# Tuning a minibinder against a PUA domain-containing protein

Target sequence: MELSIVKGILNYQFGDNIGDKIIEKYKEKIKIEKSKKTGRIRRIYIDDKLFGTIEPTTGFIILTFYGGLIVKELLKFPKYRIVVKDEAVKFIKEGKSVFNKFVDNLDENILPKDIVLIVDKNDNLLAIGESLLSGKEIKDFKIGVAAKVKNV

Starting binder sequence: SDDEEDEEFMREFERELDEALREVESDDERRKREFKREFMRLYRELLEAKKRSEKAAERVVDLMFKVLQRKYGDPEYKAAPFRLYGVIGKL

This is the structural model for those sequences.
């Protein structure tokens, strides 16, 4: 039952049947850890590496960098991407926030609180982020913080 | 008893469902009532399916997510389903 829940969350969170694809590709290599305190799903491991954690207030899967590489491979560009300018790449790798002025391109369908893939101009993963604005707001606003970095 | 335990699960699910619906940015109160009615029914089916087998429970969970995607996948409802995962995951 836990695999079906994780599959459903990934399908809903990222679309593109991402949950179905991950379950099919990794199968028995997926391990799910429940919180001893609450009994809720807490951590998801693929091939003994942490893929992501479930955020208790939103229910989103917060991807690790490793999890981000897996999801990025299965999502067609630009789905769930925020593409940063070259001058921001170093700061993003250090865990600094993504300001609107440094956004070069993005998925316009992003909503606030979405888990996003922060990438360079060549679609190389730099960080996992949480969007603070919608994709349309990021596109239209000259000033603001587009996303905060969750994992590098 | 099984009946008493099931009603306790149903009450917890209803509380989480009500919390989720407060976050839905929509004036369509009919659609919100239909969402609540449908997911209360699906969760009861889940409790019953769990008693039969893990496989039966998995099929109901898959159906619940399919309903979310097909009927409530629009931006207004995106946040609502995630609260429900915590309750379902306790089973």
């Amino acid at each position: 039952m836990e695999l079906s829940i994780v599959k459903g969350i990934l399908n809903y969170q990222f679309g593109d049947n991402i949950g179905d694809k991950i379950i099919e590709k990794y199968k028995e290599k997926i391990k799910i850890e429940k919180s001893k305190k609450t009994g809720r799903i807490r951590r998801i491991y693929i091939d003994d590496k942490l893929f992501g954690t479930i955020e208790p207030t939103t229910g989103f899967i917060i991807l690790t960098f490793y999890g981000g590489l897996i999801v990025k491979e299965l999502l067609k560009f630009p789905k769930y991407r925020i593409v940063v300018k070259d001058e921001a790449v170093k700061f993003i790798k250090e865990g600094k926030s993504v300001f609107n002025k440094f956004v070069d391109n993005l998925d316009e369908n992003i909503l606030p609180k979405d888990i996003v893939l922060i990438v360079d101009k060549n679609d190389n993963l730099l960080a996992i982020g949480e969007s603070l604005l919608s994709g349309k707001e990021i596109k239209d606003f000259k000033i603001g913080v587009a996303a905060k970095v969750k994992n590098v | 008893s099984d009946d008493e335990e099931d009603e306790e699960f149903m009450r917890e699910f209803e509380r989480e469902l009500d919390e989720a619906l407060r976050e839905v940015e929509s004036d369509d109160e009919r659609r919100k009532r239909e969402f609540k009615r449908e997911f209360m029914r699906l969760y009861r089916e889940l409790l019953e399916a769990k008693k039969r087998s893990e496989k039966a429970a998995e099929r109901v969970v898959d159906l619940m997510f399919k309903v979310l995607q097909r009927k409530y996948g629009d931006p207004e409802y995106k946040a609502a389903p995630f609260r429900l995962y915590g309750v379902i995951g306790k089973l």

The target is a PUA domain-containing protein from Nanoarchaeota, or possibly one domain of it, and the binder is a helical miniprotein of 91 residues. All structures and binding outcomes here come from computational prediction, not measurement.

The site runs along a helix near the target's N-terminus, where Ile5, Gly8, Ile9 and Tyr12 form a largely nonpolar face next to Gly59 and Phe60. Polar target residues, including Lys7, Asn11, Arg40 and Asp114, surround it. The starting binder covers this surface with its third and fourth helices. Each design below adds one mutation to the incumbent, the best design so far, and is compared with it.

## Design 1: Gln69 to Phe

With Gln69 changed to Phe in the binder's third helix, predicted binding is weaker. The glutamine rests against target Asn11 and hydrogen bonds to its backbone, a bond no phenyl ring can make. That loss is a plausible cause, though the variant cannot be placed reliably on the target. Gln69 stays.

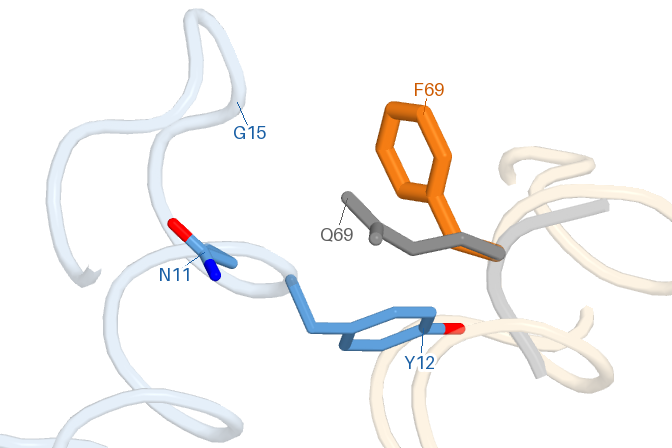
Gln69 to Phe beside target Asn11, Tyr12 and Gly15, with the old side chain gray, the new one orange and target residues blue. The close-ups each come from a single predicted structure, whose polar contacts are dashed; the text counts only contacts that most of the models share.

## Design 2: Ile88 to Arg

Mutating Ile88 to Arg in the fourth helix is computed to be unfavorable. The isoleucine makes a hydrophobic contact with target Ile5. The arginine's position is uncertain, but a charged group probably suits this greasy spot poorly, and the mutation is dropped.

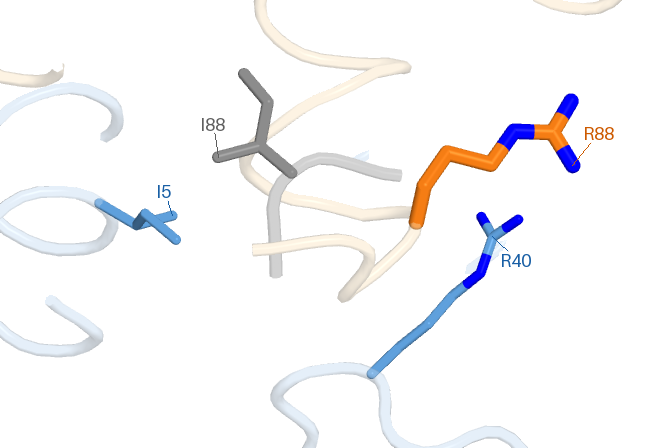
Ile88 to Arg, overlaid on the earlier design's pose, near target Ile5 and Arg40.

## Design 3: Glu45 to Arg

Glu45 to Arg, in the second helix, leaves predicted binding about the same. Neither side chain keeps a consistent contact with the target, which is probably why even a charge reversal is tolerated. The starting design remains the incumbent.

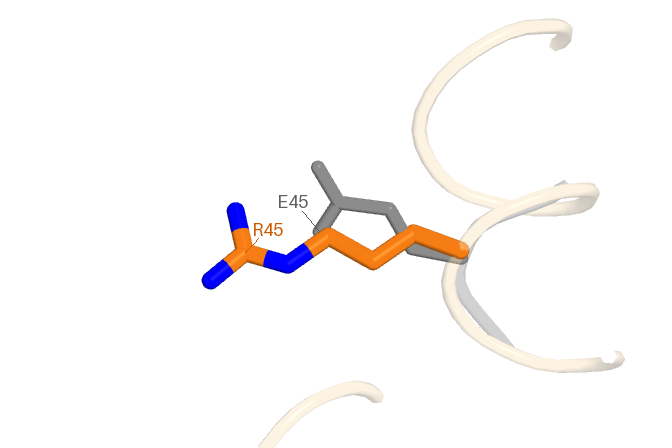
Glu45 to Arg, with no target residue close enough to draw.

## Design 4: Asp62 to Tyr

Changing Asp62 to Tyr in the third helix is expected to hurt. The aspartate forms a salt bridge with target Lys7, whereas the variant has no dependable modelled arrangement. Either the missing charge or the added bulk could be responsible. Asp62 is retained.

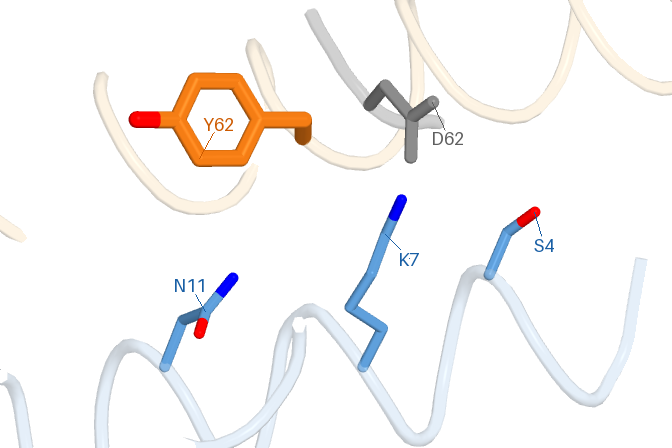
Asp62 to Tyr near target Ser4, Lys7 and Asn11.

## Design 5: Asp62 to Ser

Asp62 to Ser also weakens predicted binding and is set aside. Its contacts are again unclear, but serine is small, so bulk alone cannot explain both results. The common factor appears to be the loss of a negative charge opposite target Lys7.

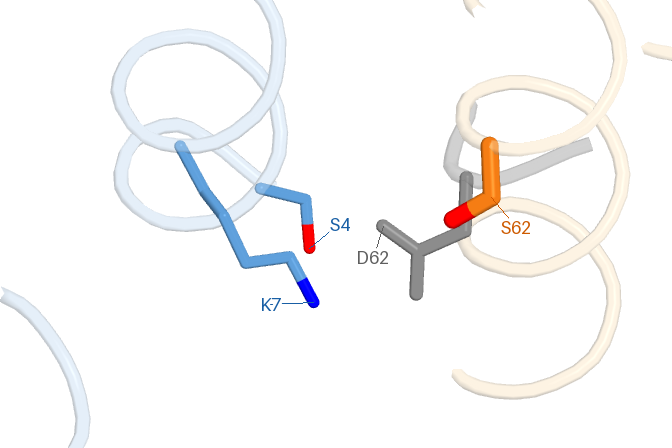
Asp62 to Ser near target Ser4 and Lys7.

## Design 6: Lys78 to Arg

Lys78 to Arg, in the fourth helix, is computed to be roughly neutral. Both residues form a salt bridge with target Asp114. Arginine gives up the lysine's hydrogen bond to target Tyr80 and instead lies against Phe60 and Leu111, apparently an even trade. The incumbent keeps its lysine.

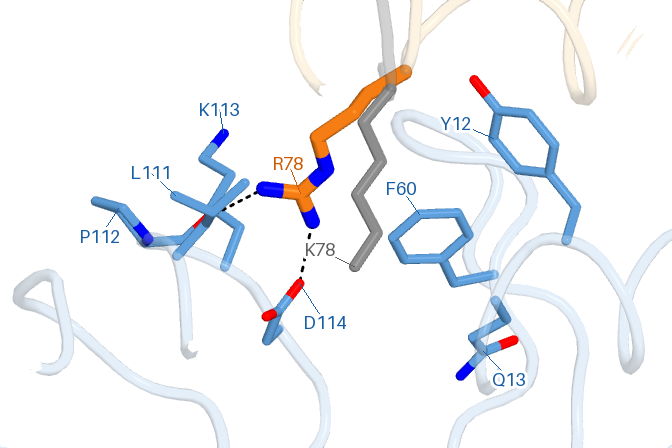
Lys78 to Arg among target residues including Phe60, Leu111 and Asp114.

## Design 7: Tyr85 to Phe

With Tyr85 changed to Phe in the fourth helix, predicted binding is stronger. Both rings sit against target Ile9, so no new contact explains the gain. The mutation removes only a hydroxyl, which may be costly to bury on such a nonpolar surface. This design becomes the incumbent.

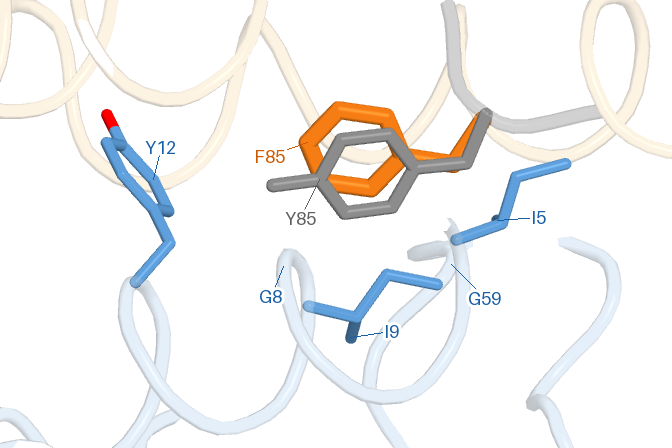
Tyr85 to Phe with target Ile5, Gly8, Ile9, Tyr12 and Gly59.

## Design 8: Asp62 to Met

Asp62 to Met, made with Phe85 in place, is computed to be unfavorable. The variant's placement is unreliable, and methionine cannot reproduce the salt bridge to target Lys7. Aromatic, small polar and flexible nonpolar replacements have now all fallen short, which points to the charge as the important feature. Asp62 stays.

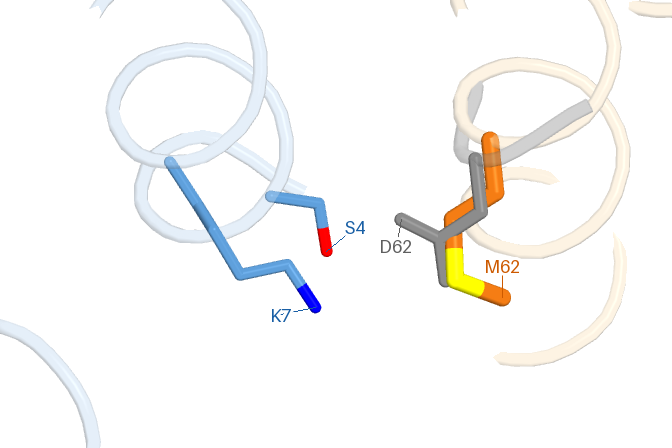
Asp62 to Met near target Ser4 and Lys7.

## Design 9: Phe65 to Lys

Mutating Phe65 to Lys in the third helix makes predicted binding much weaker. The phenylalanine covers target Ile5, Gly8 and Ile9, where glycine's lack of a side chain leaves room for a ring. No trustworthy arrangement emerges for the lysine variant, but it likely sacrifices that cover while bringing charge into the hydrophobic center. The incumbent stands.

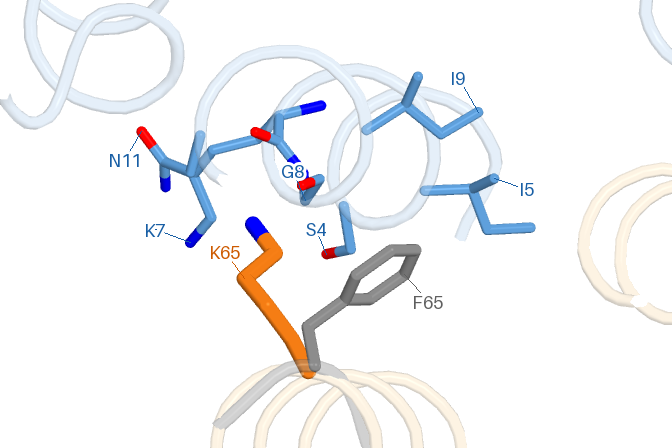
Phe65 to Lys, overlaid on the earlier design's pose, with target residues including Ile5, Gly8 and Ile9.

## Design 10: Pro81 to Leu

Pro81 to Leu, in the fourth helix, is expected to help. Direct contact does not explain it: the proline rests against target Tyr12, while the leucine only grazes it.

The surroundings shift, however. Binder Lys78 and Phe85 now meet target Tyr12, and binder Arg83 gains a hydrogen bond with target Thr58, backbone to backbone. In exchange, Phe65 leaves target Ile5, Tyr77 loses its backbone hydrogen bond to target Tyr12, and Lys78 loses its salt bridge to target Asp114. Proline constrains a helical backbone, so replacing it may let this helix settle differently. Leu81 joins Phe85 in the incumbent.

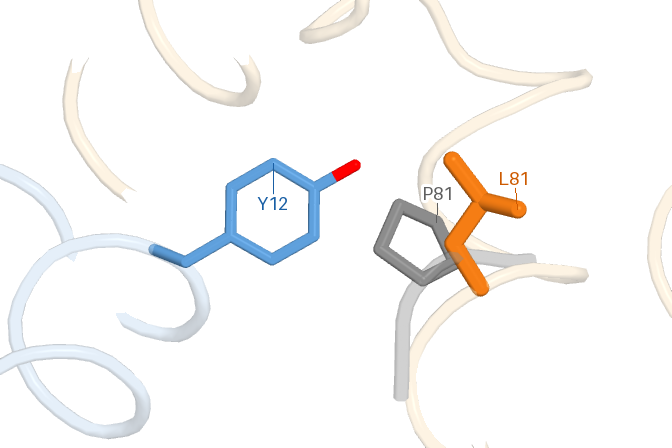
Pro81 to Leu beside target Tyr12.

## Design 11: Phe82 to Ile

Changing Phe82 to Ile, one step along the same helix, makes predicted binding much stronger. The phenylalanine contacts target Ile9, Tyr12, Gln13, Gly59 and Phe60, and isoleucine keeps all of these except Ile9.

Elsewhere, binder Glu23 gains a salt bridge with target Lys113, and Asp62 a hydrogen bond to target Ser4. Phe65 trades target Ile9 for Asn11, while Leu68 and Gln69 lose their packing against target Tyr12 and Asn11, respectively. A smaller, nonaromatic side chain may fit this spot better and allow the binder to reseat. Ile82 is carried forward with Leu81 and Phe85.

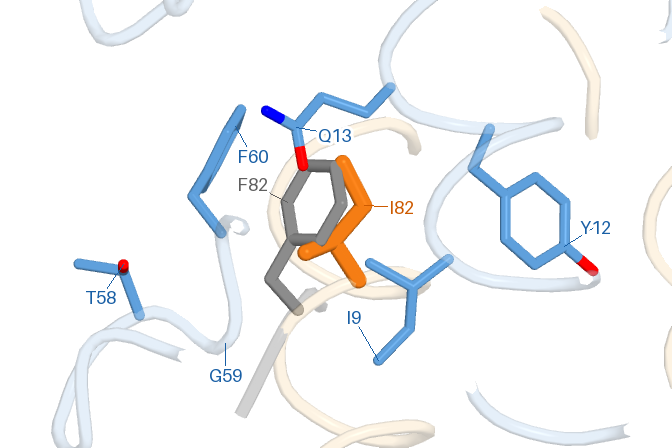
Phe82 to Ile with target Ile9, Tyr12, Gln13, Thr58, Gly59 and Phe60.

## Design 12: Met64 to Tyr

Met64 to Tyr, in the third helix, is computed to be strongly unfavorable. The methionine only brushes target Tyr12, and the new tyrosine makes no lasting target contact, so the effect looks indirect. Although binder Leu46 picks up target Met1, Phe85 loses target Gly8, Gly89 loses its backbone hydrogen bond to target Lys34, and Glu23 parts from target Lys113. Perhaps the rigid ring disturbs how the binder's own helices fit together. Met64 is kept.

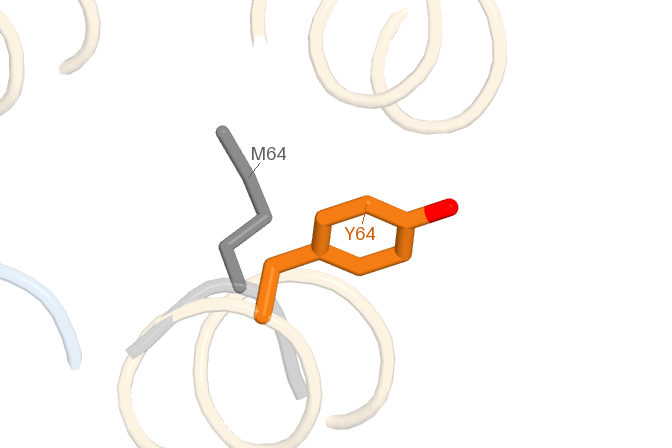
Met64 to Tyr, with no target residue near enough to show.

## Design 13: Lys78 to Arg

When Lys78 to Arg is made in the current incumbent, predicted binding is weaker. Here the lysine again pairs with target Asp114, and it also lies along target Gln13 and hydrogen bonds to that residue's backbone and to Tyr80. Arginine retains the salt bridge and the backbone bond but loses the rest. Binder Pro75 also leaves target Leu111, and Glu23 loses its salt bridge.

In Design 6, arginine gains contacts with target Phe60 and Leu111. Their absence here may be why a previously neutral mutation now has a cost. Lys78 remains.

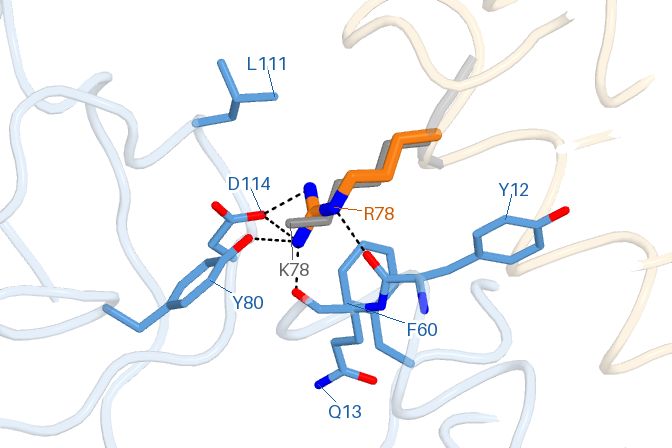
Lys78 to Arg with target Tyr12, Gln13, Phe60, Tyr80, Leu111 and Asp114.

## Design 14: Ile82 to Met

Ile82 to Met is expected to make little difference. Methionine keeps the contacts with target Tyr12, Gln13 and Phe60, though not Gly59. Binder Phe65 moves from target Asn11 back to Ile5 and Ile9, and Gln69 hydrogen bonds to the Asn11 backbone. Glu23's salt bridge and Asp62's bond to target Ser4 both disappear, suggesting that neither is essential. The result fits a preference for a nonaromatic hydrophobic residue here, and Ile82 stays.

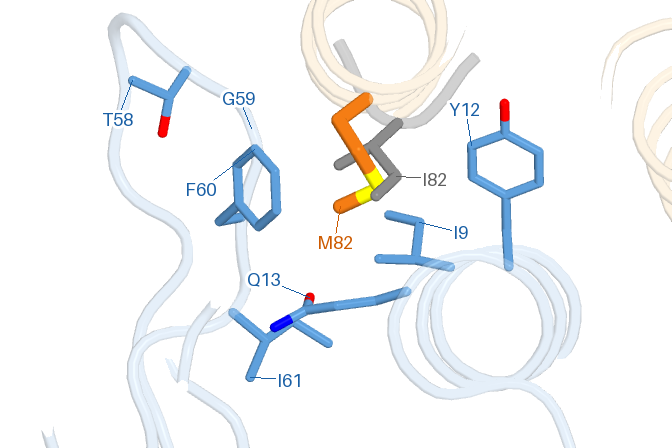
Ile82 to Met among target residues including Tyr12, Gln13, Gly59 and Phe60.

## Design 15: Lys50 to Arg

With Lys50 changed to Arg in the second helix, predicted binding is essentially unchanged. The lysine leans on target Met1, while arginine finds no stable partner, so this peripheral contact seems to contribute little. The incumbent is retained.

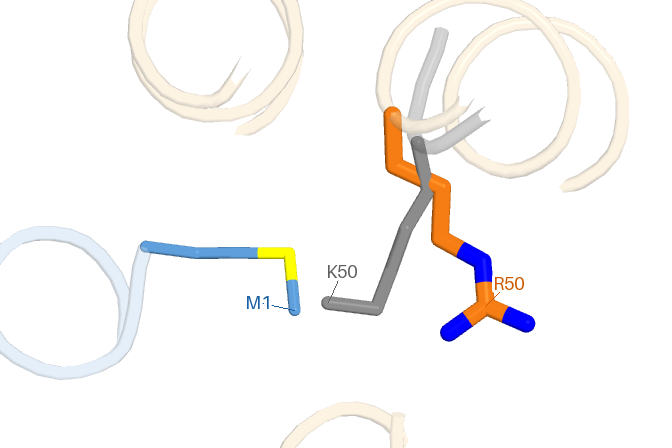
Lys50 to Arg near target Met1.

## Design 16: Lys90 to His

Lys90 to His, at the end of the fourth helix, is computed to be about neutral. The lysine lies against target Arg40, whereas histidine only skims Thr38, Gly39 and Arg40. Binder Val87 takes up contact with Arg40, possibly compensating, and Lys50 loses target Met1. The mutation is not adopted.

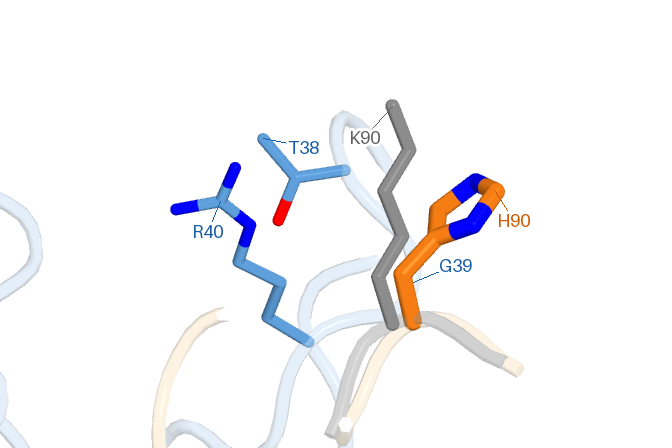
Lys90 to His near target Thr38, Gly39 and Arg40.

## The final design: Pro81 to Leu, Phe82 to Ile and Tyr85 to Phe

Design 11 is the best overall, with much stronger predicted binding than the start and a confidently modelled interface. All three of its mutations lie in the fourth helix.

Final binder sequence: SDDEEDEEFMREFERELDEALREVESDDERRKREFKREFMRLYRELLEAKKRSEKAAERVVDLMFKVLQRKYGDPEYKAALIRLFGVIGKL

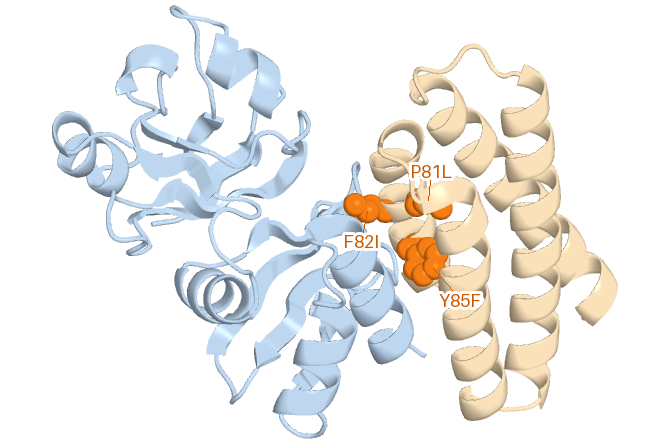
The final complex, with the target pale blue, the binder pale orange and the side chains that differ from the start as orange spheres.

## What this target wants from a binder

The predictions favor a hydrophobic center over the target's Ile5, Gly8, Ile9 and Tyr12, supplied by binder Phe65, Phe85 and Ile88. They prefer Leu to Pro at binder position 81 and, in that setting, Ile or Met to Phe at position 82, facing target Tyr12, Gln13 and Phe60.

Around the rim, they favor matched polar partners: Asp62 opposite target Lys7, Lys78 reaching target Gln13, Tyr80 and Asp114, and Gln over Phe at position 69. Binder positions 45, 50 and 90 tolerate the substitutions tried, without gain. The predictions argue against putting positive charge at 65 or 88, removing the negative charge at 62, or placing tyrosine at 64, even though that position hardly meets the target.